Engineer: The target is a HypC/HybG/HupF family hydrogenase formation chaperone from Bacillota: MCLGVPGKILQIMEHGVARVDVDGNQTDISIKLTPEVELGQFVLIHAGFAMEIIDQEVAEETMYLLKELLQYEE

The starting antibody Fv, numbered sequentially along each chain, is: VH: EVTLKESGPALVKPTQTLTLTCTFSGFSLSTSIEKFGWIRQPPGKALEWLAEIYYPDAKIYNPSLKNRLTISKDTSKNQVVLTMTNMDPVDTATYYCARSARKGIGVWGQGTMVTVSS VL: DIQMTQSPSSLSASVGDRVTITCLASEDIDNYLAWYQQKPGKAPKLLIYAADRLQSGVPSRFSGSGSGTDYTLTISSLQPEDFATYYCQQYLKLPITFGGGTKVEIK

Computed backbone of the complex, before any changes:
């Protein structure tokens, strides 16, 4: 039901963890559900997990829509 | 190539409910995160945004018309539907369906003229 | 709601003229501004998005500029096919709002 949060893979680390950029902020997430992900790819993040690998256009559009939706729901 | 086509009545009586359908081709709504919506233009006047819908099921309405509008999608038919209640002669306009994104409204339907008159 | 005030409401110009159209937002819209061209009986066509980014397929004689609340569409050398009505639109905040339009007519 909800949009995932898009992030760009900055670093793939040990134990199924990756560092991602989310709208200019870095955070670490689990890539155990998307182990095939590569550096520089984009993912949808939910509950600390990369749920799906997406292309850059989808990631940028998703971030735009999330910001618009948060504005509307407030 | 993405195309949009509006369908619905050309003439509506005051107080009646208008239903407009936008049929999309060149993509599937069930697999797209793209934003679709409705914009109207009274004859000789400015454009007015009405409503939009996007994945998974976000619906956003112009607050000035919120109590009169319902937007929905039918993914099996690649359609977005707008319903507008209690029509009035001031609602006479060309109604456009549109696809918009962070790069603006890049795809417009040809528009359908709706006249509200007794 | 963010009000978009467009000026002039109409202008007359000759082929080859430089034309400028101004759009003023009632509050800072952070370059979330688009310009559209509309010919009679037709749907609007996107020209510029993000204040200064040219849409694919739009001739380079069209350009956008501005920031904050003040934005401008410029046609560097007007062509016969450019006689139309032009609208600005902000898309930073809901509801999405449009300017009142500028009709560019043959002098």
């Amino acid at each position: 039901m909800c949009l995932g949060v898009p992030g760009k893979i900055l670093q793939i680390m040990e134990h199924g963890v990756a560092r991602v950029d989310v709208d200019g902020n870095q955070t670490d997430i689990s890539i155990k559900l998307t182990p095939e992900v590569e550096l520089g790819q984009f993912v949808l993040i939910h509950a600390g997990f990369a749920m799906e690998i997406i292309d850059q256009e989808v990631a940028e559009e998703t971030m735009y829509l999330l910001k618009e939706l948060l504005q509307y729901e407030e | 190539e993405v195309t949009l086509k509006e369908s619905g009545p050309a003439l509506v009586k005051p107080t009646q409910t208008l239903t407009l359908t936008c049929t999309f081709s060149g993509f599937s709504l069930s697999t797209s995160i793209e934003k679709f919506g409705w914009i109207r233009q009274p004859p000789g006047k400015a454009l007015e945004w009405l409503a939009e819908i996007y994945y998974p099921d976000a619906k956003i309405y112009n607050p000035s018309l919120k109590n009169r509008l319902t937007i929905s999608k039918d993914t099996s038919k690649n359609q977005v539907v707008l319903t507008m209640t209690n029509m009035d002669p001031v609602d006479t306009a060309t109604y456009y369906c549109a696809r918009s994104a962070r790069k603006g409204i890049g795809v417009w339907g040809q528009g359908t003229m709706v006249t509200v008159s007794s | 709601d963010i009000q978009m005030t467009q000026s002039p409401s109409s202008l007359s110009a000759s082929v080859g003229d430089r034309v400028t159209i101004t759009c003023l937002a009632s509050e800072d819209i952070d370059n979330y501004l688009a310009w559209y061209q509309q010919k009679p009986g037709k749907a609007p066509k996107l020209l510029i998005y993000a204040a200064d980014r040219l849409q694919s397929g739009v001739p380079s004689r069209f350009s956008g500029s501005g920031s904050g609340t003040d934005y401008t569409l410029t046609i560097s050398s007007l062509q016969p096919e450019d006689f139309a009505t032009y609208y600005c639109q902000q898309y930073l905040k809901l509801p999405i709002t449009f300017g009142g339009g500028t009709k560019v007519e043959i002098k």

Analyst: All structures and outcomes here are a model's predictions, not measurements, and real binding may differ.

Engineer: What does the first trial, heavy K59G+S100K, do?

Analyst: Predicted binding is reduced. Heavy K59 in CDR-H2 only grazes target Y72, as heavy S100 in CDR-H3 does target E61, yet the variant cannot be placed reliably. Those faint contacts don't explain the loss, and either substitution could be responsible.

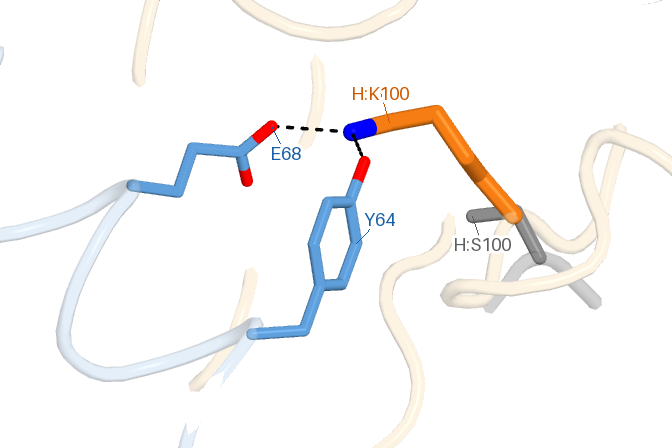
Heavy S100K is shown with target Y64 and E68, with the old side chain gray, the new one orange and target residues blue. Dashes in these pictures mark polar contacts in a single prediction; a bond that most other predictions lack is treated as absent in the text.

Engineer: How about heavy R102M in CDR-H3?

Analyst: It ranks lower than the start. The arginine forms salt bridges with target E57, E60 and E61, lies against E60 and Y64, and makes a backbone hydrogen bond to E61. Methionine yields no dependable complex, probably because it offers length without the charge this acidic helix attracts.

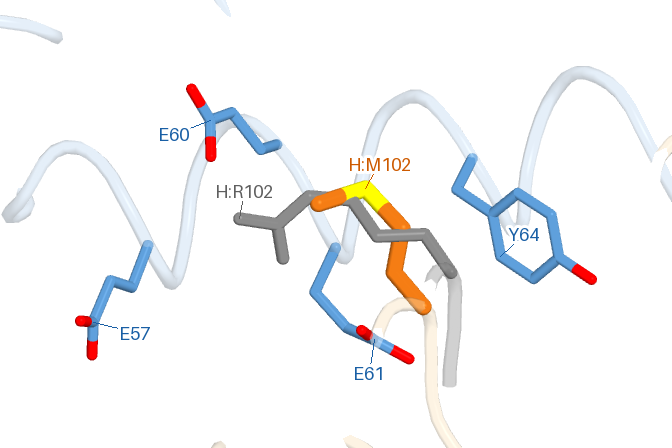
Heavy R102M is shown with target E57, E60, E61 and Y64.

Engineer: And heavy Y61L + light Y91G?

Analyst: Computed binding goes down. Light Y91 in CDR-L3 rests against target Y64, while heavy Y61 in CDR-H2 just brushes target Y72. Losing aromatic surface may matter, but the new arrangement is uncertain and the two effects can't be separated.

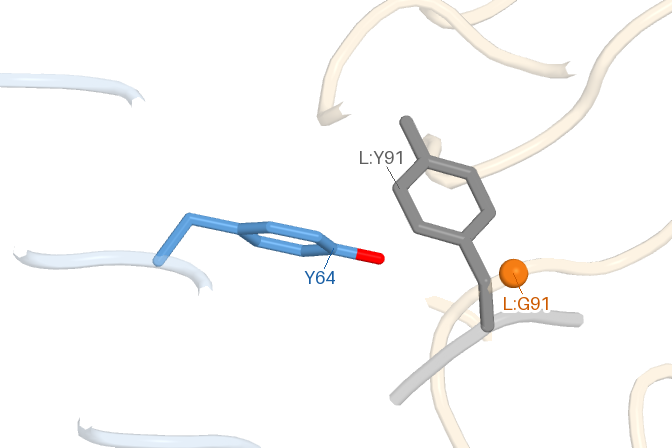
Light Y91G is shown with target Y64.

Engineer: What happens with light L92N+K93L in CDR-L3?

Analyst: Predicted binding is essentially unchanged, so the start remains the running best. Light N92 keeps the backbone hydrogen bond to target Q71, and light L93 leans on Q71 as the lysine did. These contacts apparently don't require the original side chains.

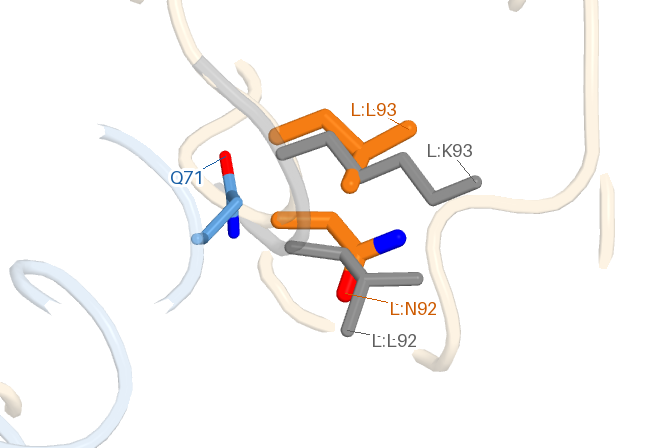
Light L92N+K93L is shown with target Q71.

Engineer: What does heavy R102G give?

Analyst: A poorer predicted binder, with no trustworthy placement. Glycine has no side chain to pair with the target's glutamates or cover its Y64, which fits the reading from methionine.

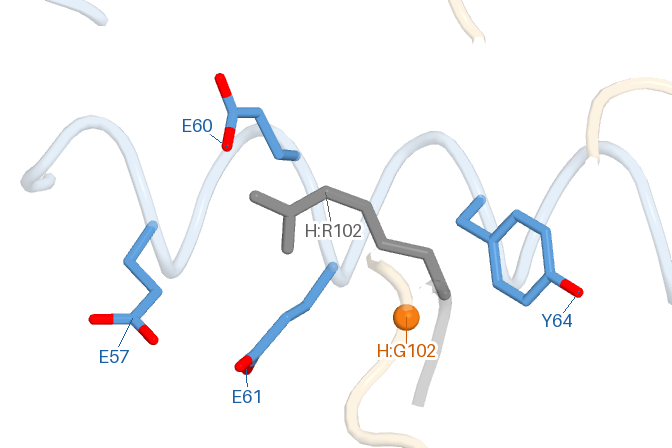
Heavy R102G is shown with target E57, E60, E61 and Y64.

Engineer: How does heavy Y55F in CDR-H2 fare?

Analyst: It ranks higher and becomes the running best. The tyrosine sits against target L3, whereas phenylalanine, lacking the hydroxyl, has no consistent target contact. Heavy I33 also loses its packing against target E61, so the contacts don't account for the gain.

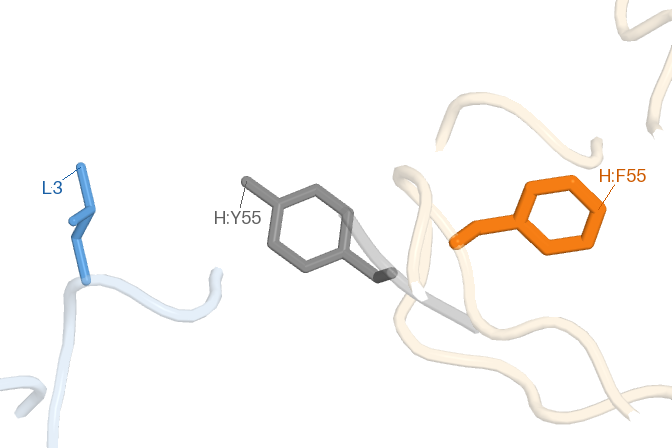
Heavy Y55F is shown with target L3.

Engineer: From there, what about heavy F55Y+A101T?

Analyst: Predicted binding is improved, and this is the new running best. In CDR-H3, heavy A101 only skims target E61 and Y64, while the larger threonine settles against E61. The restored heavy Y55 lightly touches target M1 and L3. Heavy Y54 gains a hydrogen bond to the backbone of target L65, and heavy R102 a salt bridge with target E61. Heavy A101T is now the only difference from the start, so it earns the credit over that design, perhaps through a closer fit.

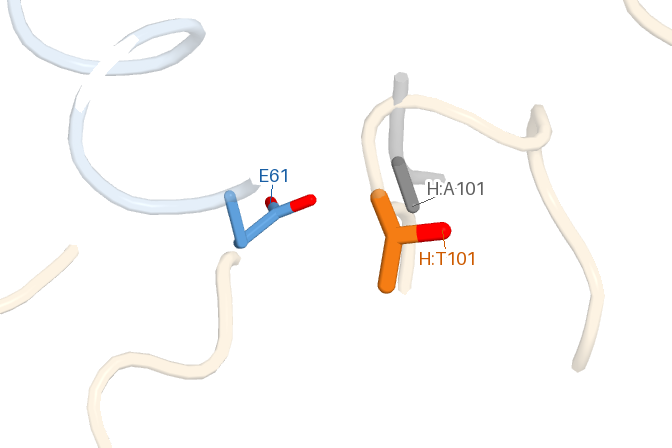
Heavy A101T is shown with target E61.

Engineer: What is the effect of heavy K35R in CDR-H1?

Analyst: Computed binding goes down sharply. The lysine lies along target L65 and forms a salt bridge with target E68, while arginine leaves the complex unresolved. Since the charge is retained, the likely problem is the bulk or geometry of the guanidinium group.

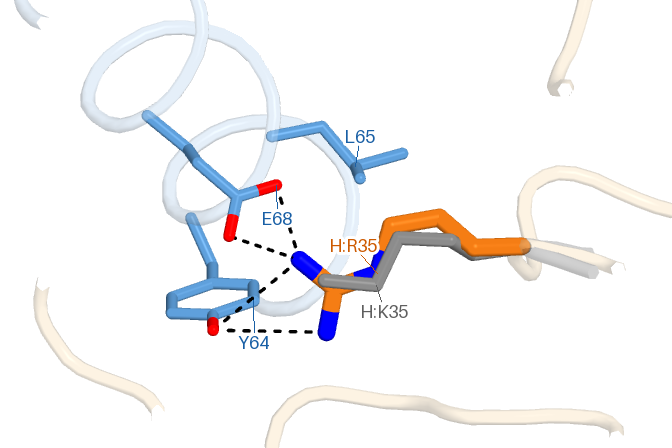
Heavy K35R is shown with target Y64, L65 and E68.

Engineer: And heavy E52R in CDR-H2?

Analyst: It is strongly disfavored by the calculation. Heavy E52 sits near the like charge of target E68, so reversal looks attractive, but no convincing binding mode emerges. Arginine may crowd the site or repel heavy K35, which already pairs with that target glutamate.

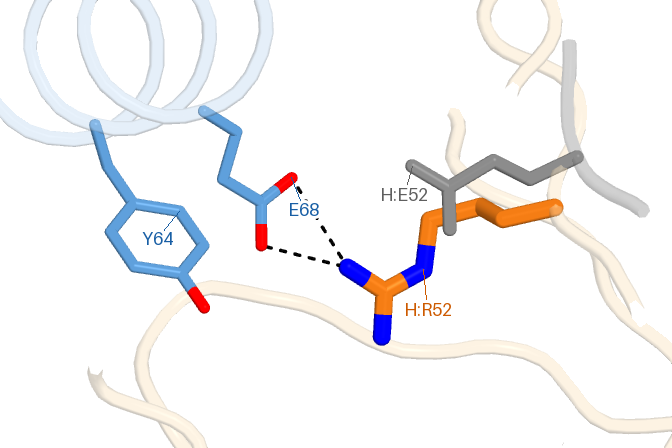
Heavy E52R is shown with target Y64 and E68.

Engineer: What about heavy E52L + light L92P?

Analyst: That ranks far lower, and its contacts can't be assigned. Leucine removes the negative charge near target E68. Proline constrains the backbone where light L92 hydrogen-bonds to target Q71, a bond that asparagine preserved. Either change could do the damage.

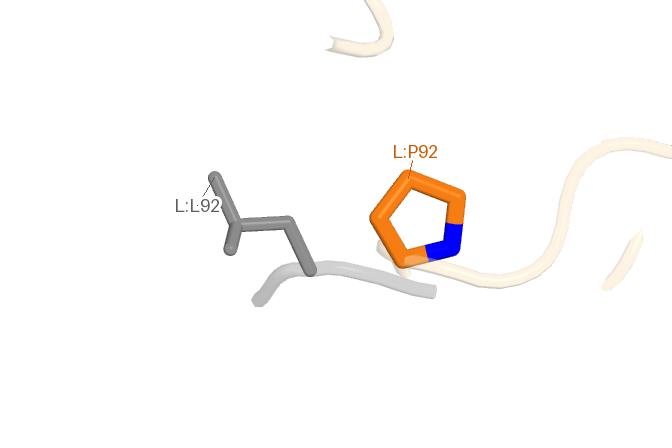
Light L92P is shown, with no target residue close enough to be drawn.

Engineer: How does heavy P56V+R102V compare?

Analyst: It is a much poorer predicted binder, without a settled position on the target. Heavy P56 in CDR-H2 normally meets target C2 and L3. Valine at heavy 102 cannot make the arginine's salt bridges, a plausible cause given the earlier trials, though heavy P56V may contribute.

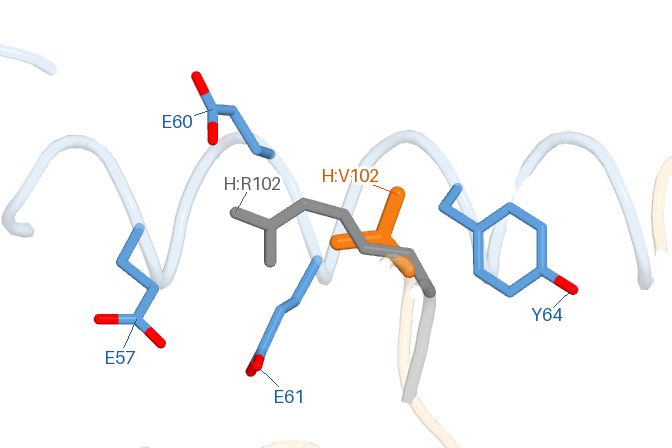
Heavy R102V is shown with target E57, E60, E61 and Y64.

Engineer: What comes of heavy P56I+I60L, both in CDR-H2?

Analyst: Computed binding goes up, and both join the running best. Heavy I56 contacts target M1 and L3 in place of C2 and L3, while heavy L60 rests on target E68 and Y72 just as isoleucine did. Heavy Y54 gains hydrogen bonds to target E68 and the backbone of L69, plus packing against L69, although heavy I33 loses target T62. The loop may sit better against the helix, but neither substitution can be credited alone.

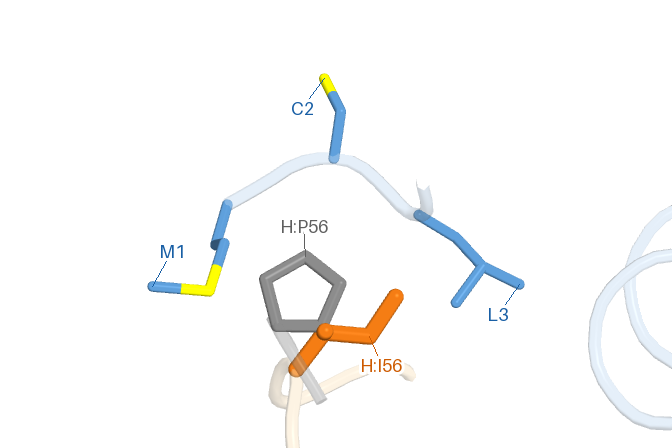
Heavy P56I is shown with target M1, C2 and L3.

Engineer: And heavy I56V+R102Y?

Analyst: Predicted binding is greatly reduced, and no reliable complex forms in the model. Valine shortens the side chain touching target M1 and L3. Tyrosine is large but neutral, so it presumably can't replace arginine among the target's glutamates, though the pairing leaves its share unclear.

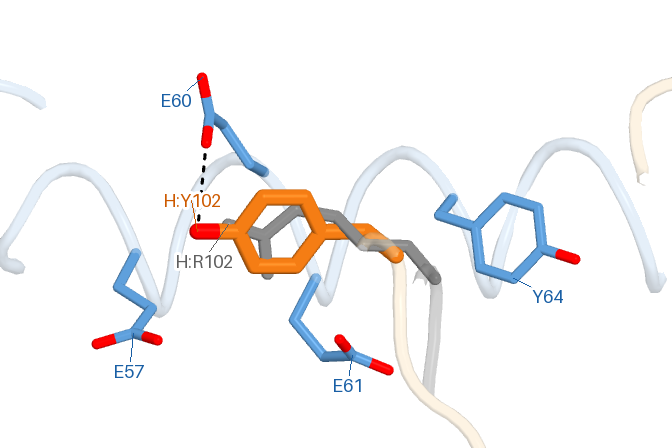
Heavy R102Y is shown with target E57, E60, E61 and Y64.

Engineer: What does heavy E34F in CDR-H1 do?

Analyst: It is favored by the calculation and carried forward. The glutamate has no lasting target contact, and phenylalanine only just reaches target L65. Elsewhere, heavy I56 gains packing against target L69, and light L94 a backbone hydrogen bond to target Y72. Heavy I33 loses target V58, and heavy Y54 its hydrogen bonds to the backbones of target L65 and L69. The benefit may be indirect, from shifting the loops or removing a negative charge near an acidic surface.

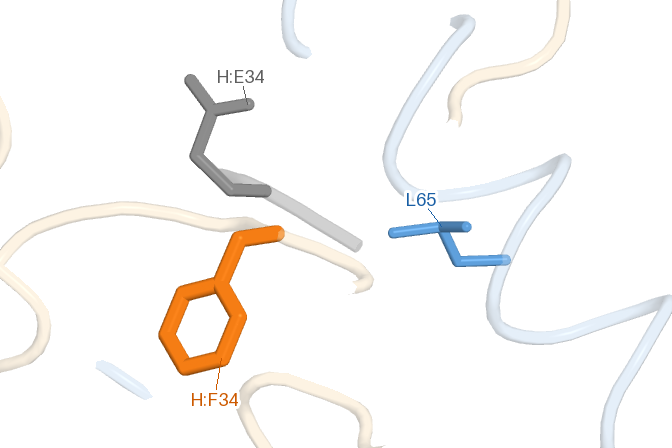
Heavy E34F is shown with target L65.

Engineer: How about heavy Y55F+A58V in CDR-H2?

Analyst: It ranks lower, so the running best stands. Heavy Y55 now lies against target L65; phenylalanine keeps that contact and adds target M1. Heavy V58 meets target L69 as alanine did. Light L92 regains its backbone hydrogen bond to target Q71, but light L94 loses its bond to target Y72, and heavy K103 its salt bridge with target E57. Those losses may outweigh the gains. Heavy Y55F alone was favored earlier, so either the valine or the changed surroundings could be responsible.

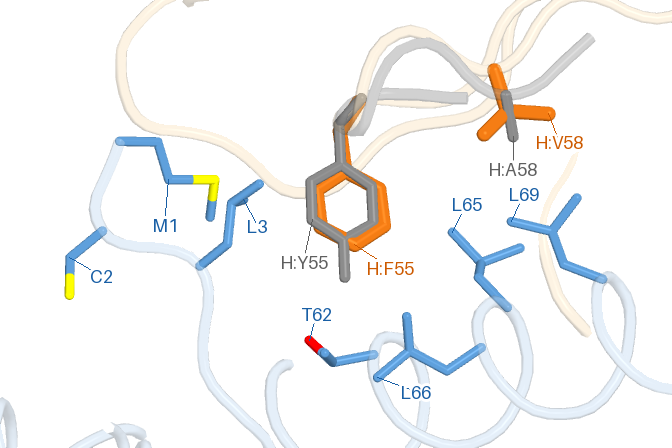
Heavy Y55F+A58V is shown with target residues including M1, L3, L65 and L69.

Engineer: Which design is best overall?

Analyst: The one carrying heavy E34F+P56I+I60L+A101T, with the light chain unchanged. It ranks far higher than the start, and its predicted interface is moderately confident: VH: EVTLKESGPALVKPTQTLTLTCTFSGFSLSTSIFKFGWIRQPPGKALEWLAEIYYIDAKLYNPSLKNRLTISKDTSKNQVVLTMTNMDPVDTATYYCARSTRKGIGVWGQGTMVTVSS VL: DIQMTQSPSSLSASVGDRVTITCLASEDIDNYLAWYQQKPGKAPKLLIYAADRLQSGVPSRFSGSGSGTDYTLTISSLQPEDFATYYCQQYLKLPITFGGGTKVEIK

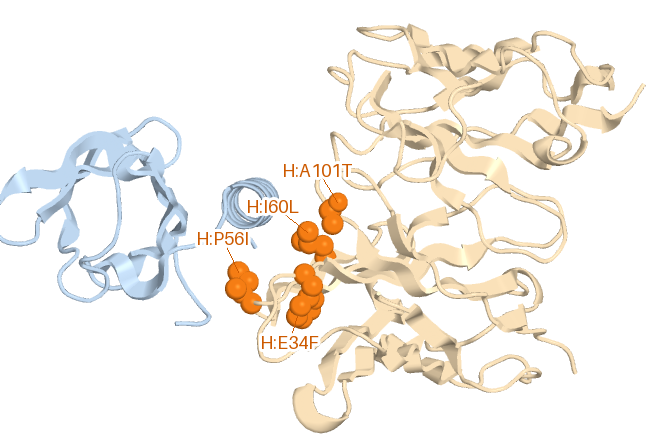
The whole final complex is shown with the target pale blue, the binder pale orange and side chains that differ from the start as orange spheres.

Engineer: So what does this target want from a binder?

Analyst: The predictions favor positive charge against its acidic helix: heavy R102 at target E57, E60 and E61, heavy K103 at target E57, and lysine rather than arginine at heavy 35 for target E68. They also favor threonine at heavy 101 and phenylalanine over glutamate at heavy 34.

Target L3, L65, L69 and Y72 take aromatic and aliphatic partners, supplied by heavy Y54, Y55, I56, A58 and L60 and light L94, with heavy I56 and L60 supported only as a pair. Light 92 and 93 tolerate some change.

The calculation argues for avoiding neutral replacements of heavy R102 and arginine at heavy 35 or 52. Heavy S100K, E52L and A58V and light Y91G and L92P also warrant caution, though each is disfavored only alongside another substitution.